The target was a MarR family transcriptional regulator from Betaproteobacteria, possibly a single domain of it, with this sequence: MKLHMKGYILQLLADGDGLWDSDIAHRTCIEYGKPEDEYWTGSIRAILADLYSGGLVQTPEDTLDEATGKVHFRYVITEFGRQRMADTGLIEVEPKETTQ

Its site combined helices with acidic loops and included several arginines. The binder was an antibody Fv, which started as: VH: QLQLQESGPGLVKPSETLTLTCTVSGGSVTAGGRRSVWIRQPPGKGLEWIGHIIAYGIIDYNPSLKSRVTVSVDTSKNQFSLKLNSVAATDTALYYCARKPGGYDYKNAFIWGQGTLVTVSS VL: QSALTQPASVSGSPGQSITISCTGTSSDVGRSDYVSWYQQHPGKAPELMIYKVSNRPSGVSDRFSGSKSGNTASLTISGLQAEDEADYYCSSSTRDRLLVFGGGTKLTVL

Folding the sequences together gives this model.
């Protein structure tokens, strides 16, 4: 079974550098073969709100899109979010790095 | 200990394709959401990011190279690779592979390979 | 993607402090928490000195410090030593997750 859309969004954010909600929506719609319309961008925004509410992501930046009047957020995975991804198998647990 | 080693040809003819491979040891090529990164440095010049692959196939490229570049992962060999098409003399450079942890990890130093010089010449 | 602007060279005497600037735009340095600085000695791979604007990795001397104001990041090296002579590069992520490097600064210790 294909990875659930929420799991894919977490994988997009796994490196910790973050993405803007519009970029997350764009990449996710392509991956799941969905039109990038108001319905699917709204669904992806709802997923992001759920992840934020659960403490898995945070929003260090925002901007106003004056053409649409909408506020956009940059989403960044939290340390808790990354630990939850590891615990649920969405990413592999990194072996401890050693110096030789 | 995580270690990276580049391999590939030292000399490539103009208009041909450059293929480089980075072998990862001491860790998995897909582990932890870390970036697998290609960077180059022309002789006597600065660093240029080529592209990276993040987690199971999320890829970004330098826009100036995007039309000619492909990166890939071979999980069975624990390797990631760079393919650069239609090379010219300006592609002569020291090529590095690297692994970069994300910004959430206070131990987020790049782990660099030794670099491999690629010369584009007839 | 434009390279970040650094001075081509800086110099200082042993024991002095110097600062290397890295100027970008509101789309990279101005928006990014992920400004980094790298030291590169001749014939060697770059080594991370500063990450996330001002943090030092384990093992990097506290003589190295970083800061950012607006679209300009700065690396300050206090108590210059001969081994600090190297090339220094800044990097930043752009809004679109791309990585850009500065052009590099050659530090000479006189």
């Amino acid at each position: 079974m294909k990875l659930h859309m929420k799991g894919y969004i977490l994988q997009l954010l796994a490196d910790g550098d973050g993405l803007w909600d519009s970029d997350i929506a764009h990449r996710t719609c392509i991956e799941y073969g969905k039109p990038e319309d108001e319905y699917w961008t709204g669904s992806i925004r709802a997923i992001l709100a759920d992840l934020y509410s659960g403490g898995l992501v945070q929003t260090p930046e925002d901007t106003l899109d004056e053409a649409t009047g909408k506020v956009h957020f940059r989403y960044v995975i939290t340390e808790f979010g990354r630990q939850r991804m590891a615990d649920t198998g969405l990413i592999e647990v990194e072996p401890k790095e050693t110096t030789q | 200990q995580l270690q990276l080693q580049e391999s590939g040809p030292g000399l490539v003819k103009p208009s041909e394709t450059l293929t480089l491979t980075c072998t990862v040891s001491g860790g998995s090529v897909t582990a932890g959401g870390r970036r697998s990164v290609w960077i180059r440095q022309p002789p006597g010049k600065g660093l240029e990011w080529i592209g990276h692959i993040i987690a199971y196939g999320i890829i970004d490229y330098n826009p100036s190279l995007k039309s000619r570049v492909t990166v890939s992962v071979d999980t069975s060999k624990n390797q990631f690779s760079l393919k650069l098409n239609s090379v010219a003399a300006t592609d002569t450079a020291l090529y590095y592979c690297a692994r970069k942890p994300g910004g959430y990890d206070y131990k987020n130093a790049f782990i660099w390979g030794q670099g491999t010089l690629v010369t584009v010449s007839s | 993607q434009s390279a970040l602007t650094q001075p081509a060279s800086v110099s200082g005497s042993p024991g002095q402090s110097i600062t290397i600037s890295c100027t970008g735009t509101s789309s990279d340095v101005g928006r990014s928490d992920y400004v980094s600085w790298y030291q590169q000695h001749p014939g060697k791979a770059p080594e991370l000195m500063i990450y996330k604007v001002s943090n030092r990795p384990s093992g990097v001397s506290d003589r190295f410090s970083g800061s950012k104001s607006g679209n300009t990041a700065s690396l300050t090296i206090s108590g210059l030593q001969a081994e600090d002579e190297a090339d220094y590069y800044c990097s930043s992520s752009t809004r679109d997750r791309l990585l850009v490097f500065g052009g590099g600064t050659k530090l000479t210790v006189l």

All structures and mutational effects came from computation, and none was measured experimentally. Binder residues are marked HC (heavy chain) or LC (light chain) and numbered sequentially along each chain; unmarked residues belong to the target. Each mutant was compared with the parent sequence, meaning the best design up to that point.

The LC p.Arg31Trp mutant was predicted to bind less tightly than the parent sequence. This CDR-L1 arginine had only grazed Trp20, Glu61 and Thr63. The mutant could not be placed reliably, but a flexible cation may have suited this acidic edge better than a bulky indole.

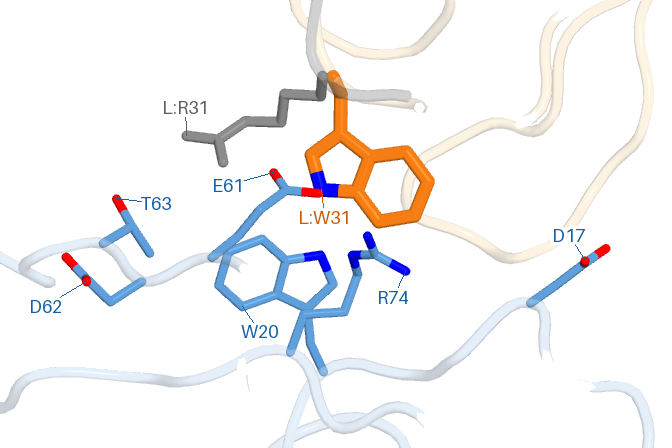
LC p.Arg31Trp is overlaid on the parent pose near Trp20, Glu61 and Thr63, with the old side chain gray, the new one orange and target residues blue. Only one of the repeated predictions is pictured each time, with dashes for its possible hydrogen bonds; the discussion ignores those that don't recur across predictions.

When HC p.Asp60Tyr and LC p.Tyr34His were introduced together, predicted binding declined. HC Asp60 in CDR-H2 had formed a salt bridge with Arg27, and LC Tyr34 in CDR-L1 had rested against Asp17. Tyrosine cannot keep that charge pair, but no dependable pose emerged and neither mutation could be singled out.

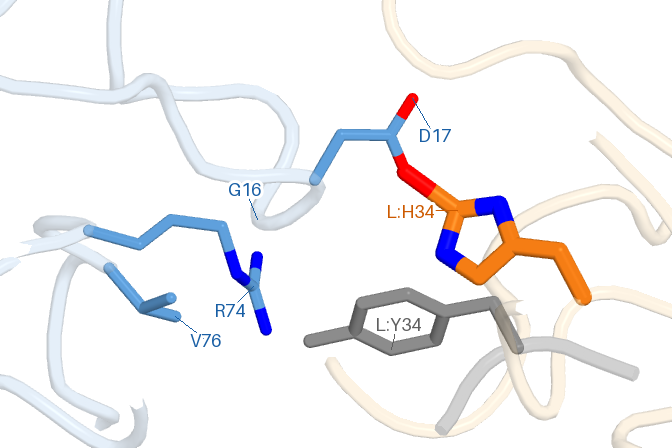
LC p.Tyr34His is shown with Gly16, Asp17, Arg74 and Val76.

The pair HC p.Tyr104Glu and HC p.Asp105Glu seemed to help modelled binding and was carried forward. In CDR-H3, HC Tyr104 had lain against Ile77 and Arg82, whereas its replacement sat near the like-charged Glu79. HC position 105 made no stable contact before or after. HC Lys100 gained a hydrogen bond to the Asp15 backbone, but contacts at the mutated positions did not explain the improvement.

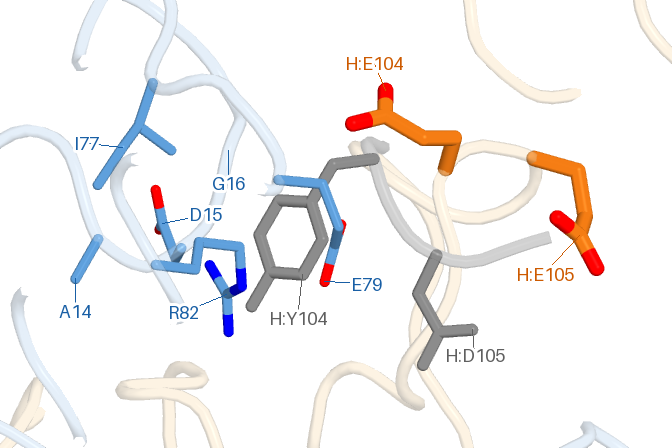
HC p.Tyr104Glu and HC p.Asp105Glu are shown with Ile77, Glu79 and Arg82.

With HC p.Gly33Pro, the parent sequence remained by far the better predicted binder. This CDR-H1 glycine had brushed Ala14, Asp15, Arg82 and Ile91, and the mutant found no convincing placement. Proline probably imposed a ring and a backbone restriction that the loop could not accommodate.

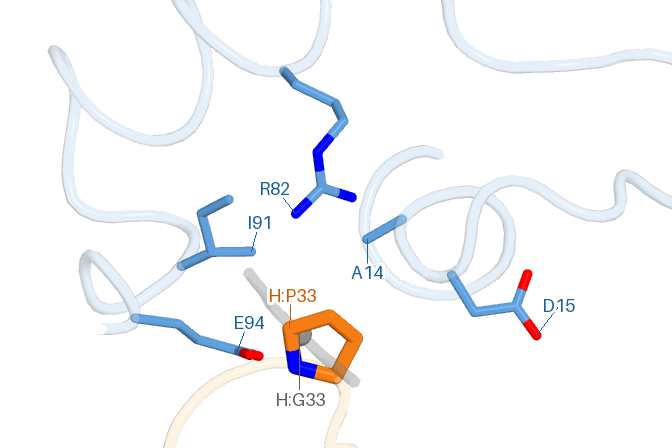
HC p.Gly33Pro is shown with Ala14, Asp15, Arg82 and Ile91.

Judged against the parent sequence, the computed hold of HC p.Asp60Pro was far looser. Proline removed the carboxylate that had paired with Arg27 and may also have distorted CDR-H2. The mutant's pose was too uncertain to separate these effects.

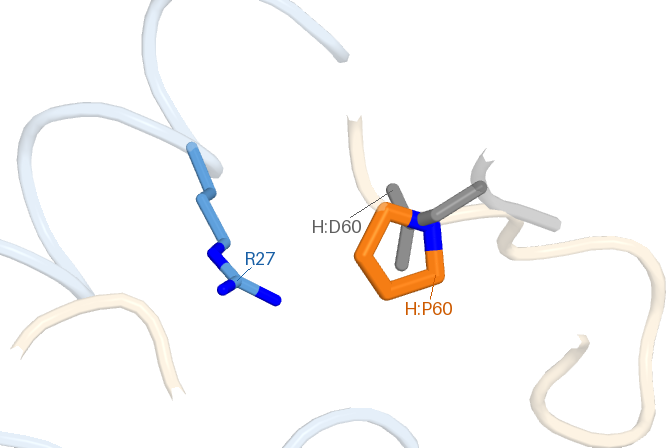
HC p.Asp60Pro is shown with Arg27.

When HC p.Arg34Tyr and HC p.Ile58Tyr were combined, predicted binding was greatly weakened. HC Arg34 in CDR-H1 had paired with Glu94 and hydrogen-bonded to the Asp15 backbone, while HC Ile58 in CDR-H2 had nestled against Tyr8, Gln11 and Leu12. No reliable complex was obtained; lost charge, added bulk or both could have been responsible.

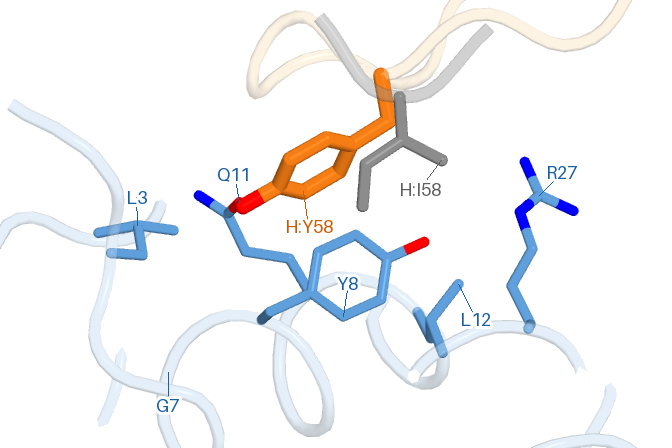
HC p.Ile58Tyr is overlaid on the parent pose near Tyr8, Gln11 and Leu12.

The mutant carrying HC p.Arg35Tyr and LC p.Tyr34Asn was expected to bind less tightly. In CDR-H1, tyrosine touched Asp15 and Asp17 but replaced the arginine's salt bridges to them with a hydrogen bond to Asp17. LC Asn34 lost the former contacts with Asp17 and Arg74. The pose shifted, and new salt bridges to Glu61 and Glu94 apparently did not compensate.

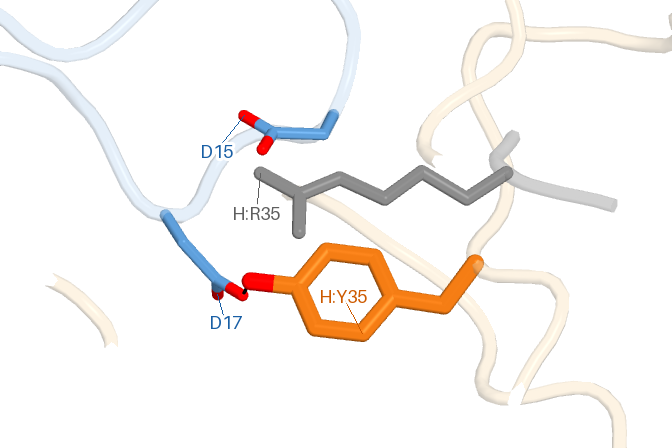
HC p.Arg35Tyr is shown with Asp15 and Asp17.

When the reversion HC p.Glu104Tyr was introduced, modelled binding declined. The restored tyrosine found no lasting partner, and LC Arg95 lost its packing against Asp23. Because HC Glu105 stayed in place, this isolated a benefit of HC Glu104, although its proximity to Glu79 offered no explanation.

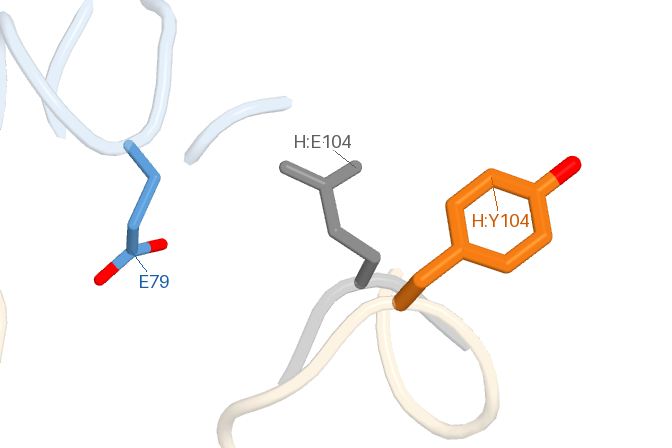
HC p.Glu104Tyr is shown with Glu79.

HC p.Thr30Phe appeared to help predicted binding and entered the parent sequence. This CDR-H1 position gave up a hydrogen bond to Glu92 but still packed against it. HC Ala55 gained contact with Gln11, HC Tyr56 with Glu92 and LC Arg31 with Ser22, while HC Lys100 lost its bond to Asp15. The broader aromatic surface may have improved the fit of neighbouring loops.

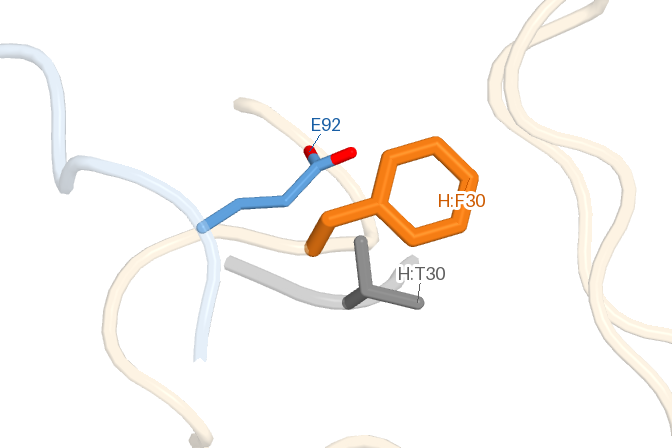
HC p.Thr30Phe is shown with Glu92.

Combining HC p.Phe30His with HC p.Asp60Tyr left the parent sequence much the better computed binder. The mutations replaced the ring lying on Glu92 and the charge facing Arg27, and no trustworthy pose resulted. The loss agreed with earlier replacements of HC Asp60, but the histidine's share was unknown.

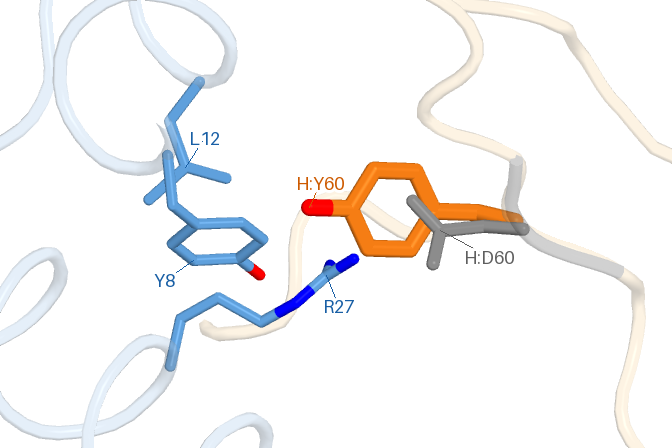
HC p.Asp60Tyr is overlaid on the parent pose near Tyr8, Leu12 and Arg27.

Relative to the parent sequence, the predicted grip of HC p.Arg34Ile was much looser. Isoleucine made no persistent contact, so the Glu94 salt bridge disappeared, and the HC Gly32 backbone also lost its bond to Arg82. The arginine's pairing with Glu94 thus seemed to outweigh any repulsion from nearby Arg82.

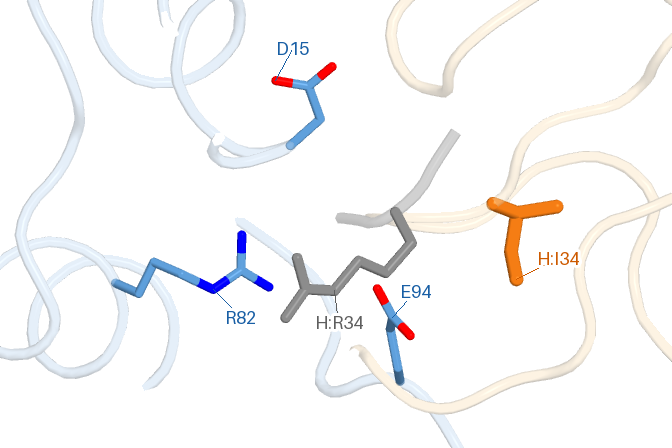
HC p.Arg34Ile is shown with Asp15, Arg82 and Glu94.

When LC p.Tyr34Ser was introduced, computed binding was essentially unchanged, and the parent sequence was kept. Tyrosine had covered Asp17 and Gly18 and hydrogen-bonded to Arg74 and the Gly18 backbone. Serine bonded to Asp17 instead, while LC Arg31 gained contact with Trp20, suggesting that a small hydroxyl side chain could suffice here.

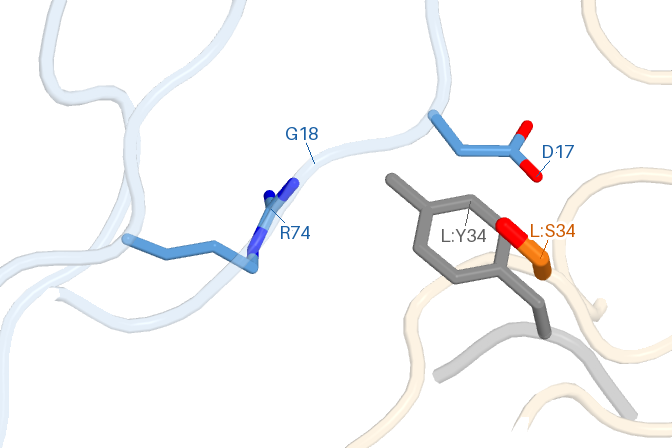
LC p.Tyr34Ser is shown with Asp17, Gly18 and Arg74.

The HC p.Pro101Ile mutant was predicted to bind more tightly and became the parent sequence. The CDR-H3 proline had scarcely reached Glu97, and isoleucine only skimmed Thr99 and Gln100. However, the pose shifted: HC Glu104 now formed a salt bridge with Arg74 and lay against Val76, and the HC Arg35 backbone bonded to Asp15, although LC Arg31 left Ser22 and Asp23. The benefit was probably indirect, arising from a reshaped loop.

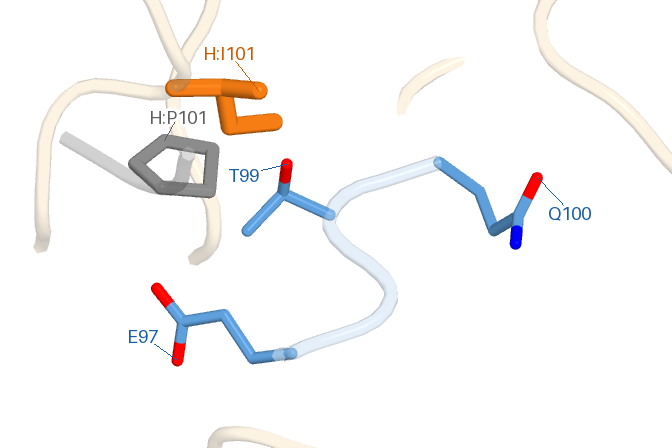
HC p.Pro101Ile is shown with Glu97, Thr99 and Gln100.

On introduction of HC p.Gly32Asp, predicted binding fell. This CDR-H1 position kept its backbone hydrogen bonds to Arg82 and Glu92, but HC Phe30 parted from Glu92 and HC Arg34 lost its Glu94 salt bridge. An added carboxylate beside these glutamates may have unsettled the loop.

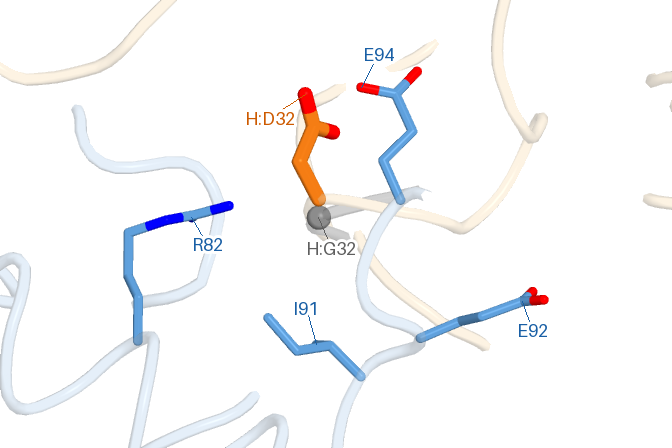
HC p.Gly32Asp is shown with Arg82, Glu92 and Glu94.

HC p.Ile101Thr seemed to hurt modelled binding. The faint contact with Thr99 and Gln100 lapsed, as did hydrogen bonds from the HC Arg35 backbone to Asp15 and from LC Tyr34 to Asp17, although HC Lys100 gained salt bridges to both aspartates. Since threonine also lacks proline's ring, isoleucine's advantage probably involved its size or hydrophobicity.

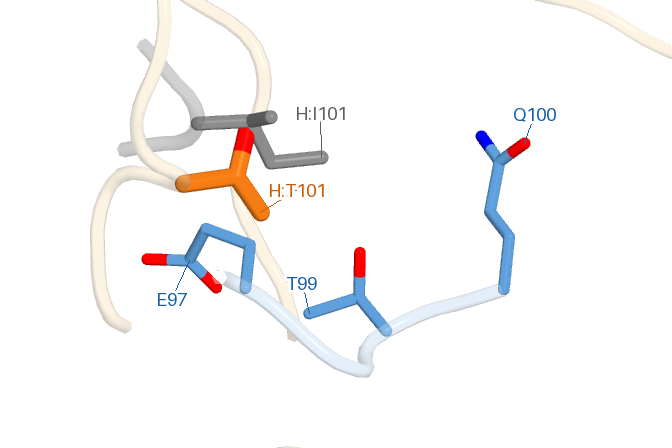
HC p.Ile101Thr is shown with Glu97, Thr99 and Gln100.

With HC p.Tyr56Pro, the parent sequence was matched as a predicted binder and was retained. The CDR-H2 tyrosine had leaned on Ile91 and bonded to the Glu92 backbone, whereas proline had no consistent partner. A new backbone hydrogen bond between HC Gly33 and the target's Asp15 may have offset the losses.

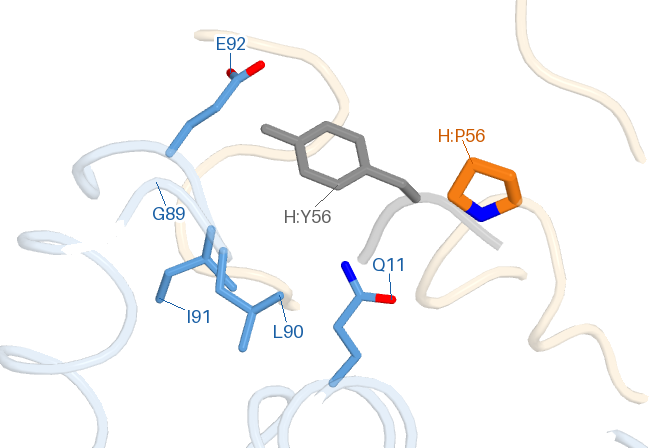
HC p.Tyr56Pro is shown with Gln11, Ile91 and Glu92.

Compared with the parent sequence, the mutant bearing HC p.Arg34Asn and HC p.Lys107Asp had a far looser computed hold. Aspartate might have relieved repulsion between the CDR-H3 lysine and Arg74, but asparagine could not keep the Glu94 salt bridge. The pose was unresolved and neither mutation was isolated, though the result echoed the other losses of HC Arg34.

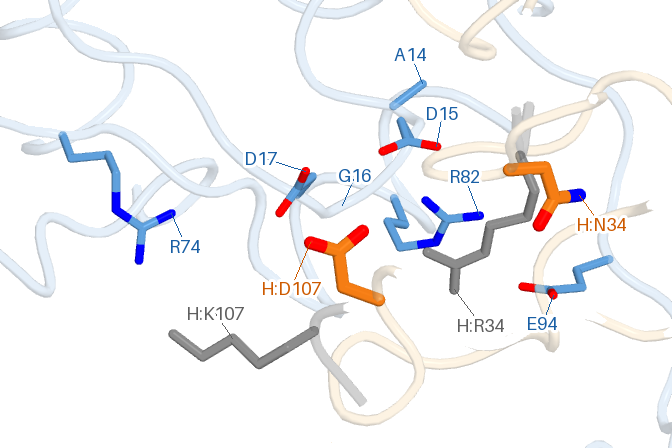
HC p.Arg34Asn and HC p.Lys107Asp are overlaid on the parent pose near Asp15, Arg74, Arg82 and Glu94.

When HC p.Ile58Tyr was introduced alone, predicted binding was weakened. Isoleucine had fitted against Tyr8 and Leu12; tyrosine kept Leu12 but exchanged Tyr8 for packing and a hydrogen bond with Arg27. HC Phe30 lost contact with Glu92 and LC Tyr34 with Asp17, suggesting that the larger side chain disturbed the wider interface.

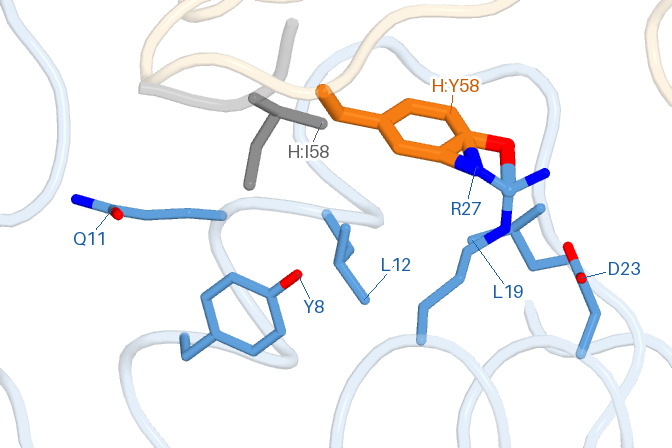
HC p.Ile58Tyr is shown with Tyr8, Leu12 and Arg27.

The best design carried HC p.Thr30Phe, HC p.Pro101Ile, HC p.Tyr104Glu and HC p.Asp105Glu. It was predicted to bind far better than the starting Fv, with moderate confidence in its interface. Its sequence was: VH: QLQLQESGPGLVKPSETLTLTCTVSGGSVFAGGRRSVWIRQPPGKGLEWIGHIIAYGIIDYNPSLKSRVTVSVDTSKNQFSLKLNSVAATDTALYYCARKIGGEEYKNAFIWGQGTLVTVSS VL: QSALTQPASVSGSPGQSITISCTGTSSDVGRSDYVSWYQQHPGKAPELMIYKVSNRPSGVSDRFSGSKSGNTASLTISGLQAEDEADYYCSSSTRDRLLVFGGGTKLTVL

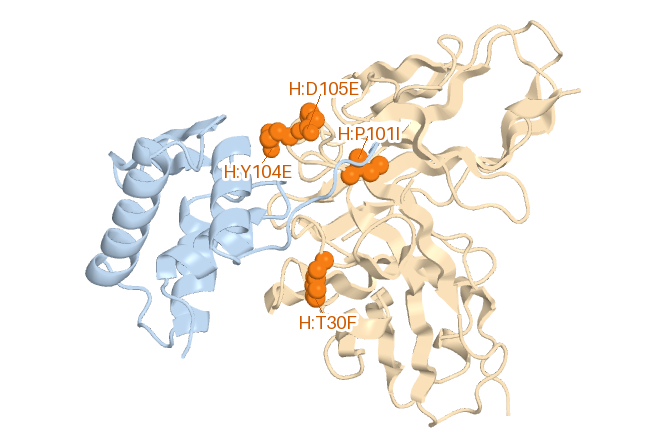
The final complex shows the target in pale blue, the binder in pale orange and the mutated side chains as orange spheres.

Overall, the predictions favored complementary charges: HC Arg34 facing Glu94, HC Asp60 facing Arg27, HC Glu104 facing Arg74 and, on the evidence of a double mutant, HC Arg35 facing Asp15 and Asp17. They also favored phenylalanine at HC 30, a compact aliphatic side chain at HC 58 against Tyr8 and Leu12, and isoleucine at HC 101. LC 34 tolerated serine and HC 56 tolerated proline. The predictions argued against neutralizing the paired charges, replacing the glycines at HC 32 and HC 33 with aspartate and proline respectively, and placing large aromatics at HC 58 or LC 31.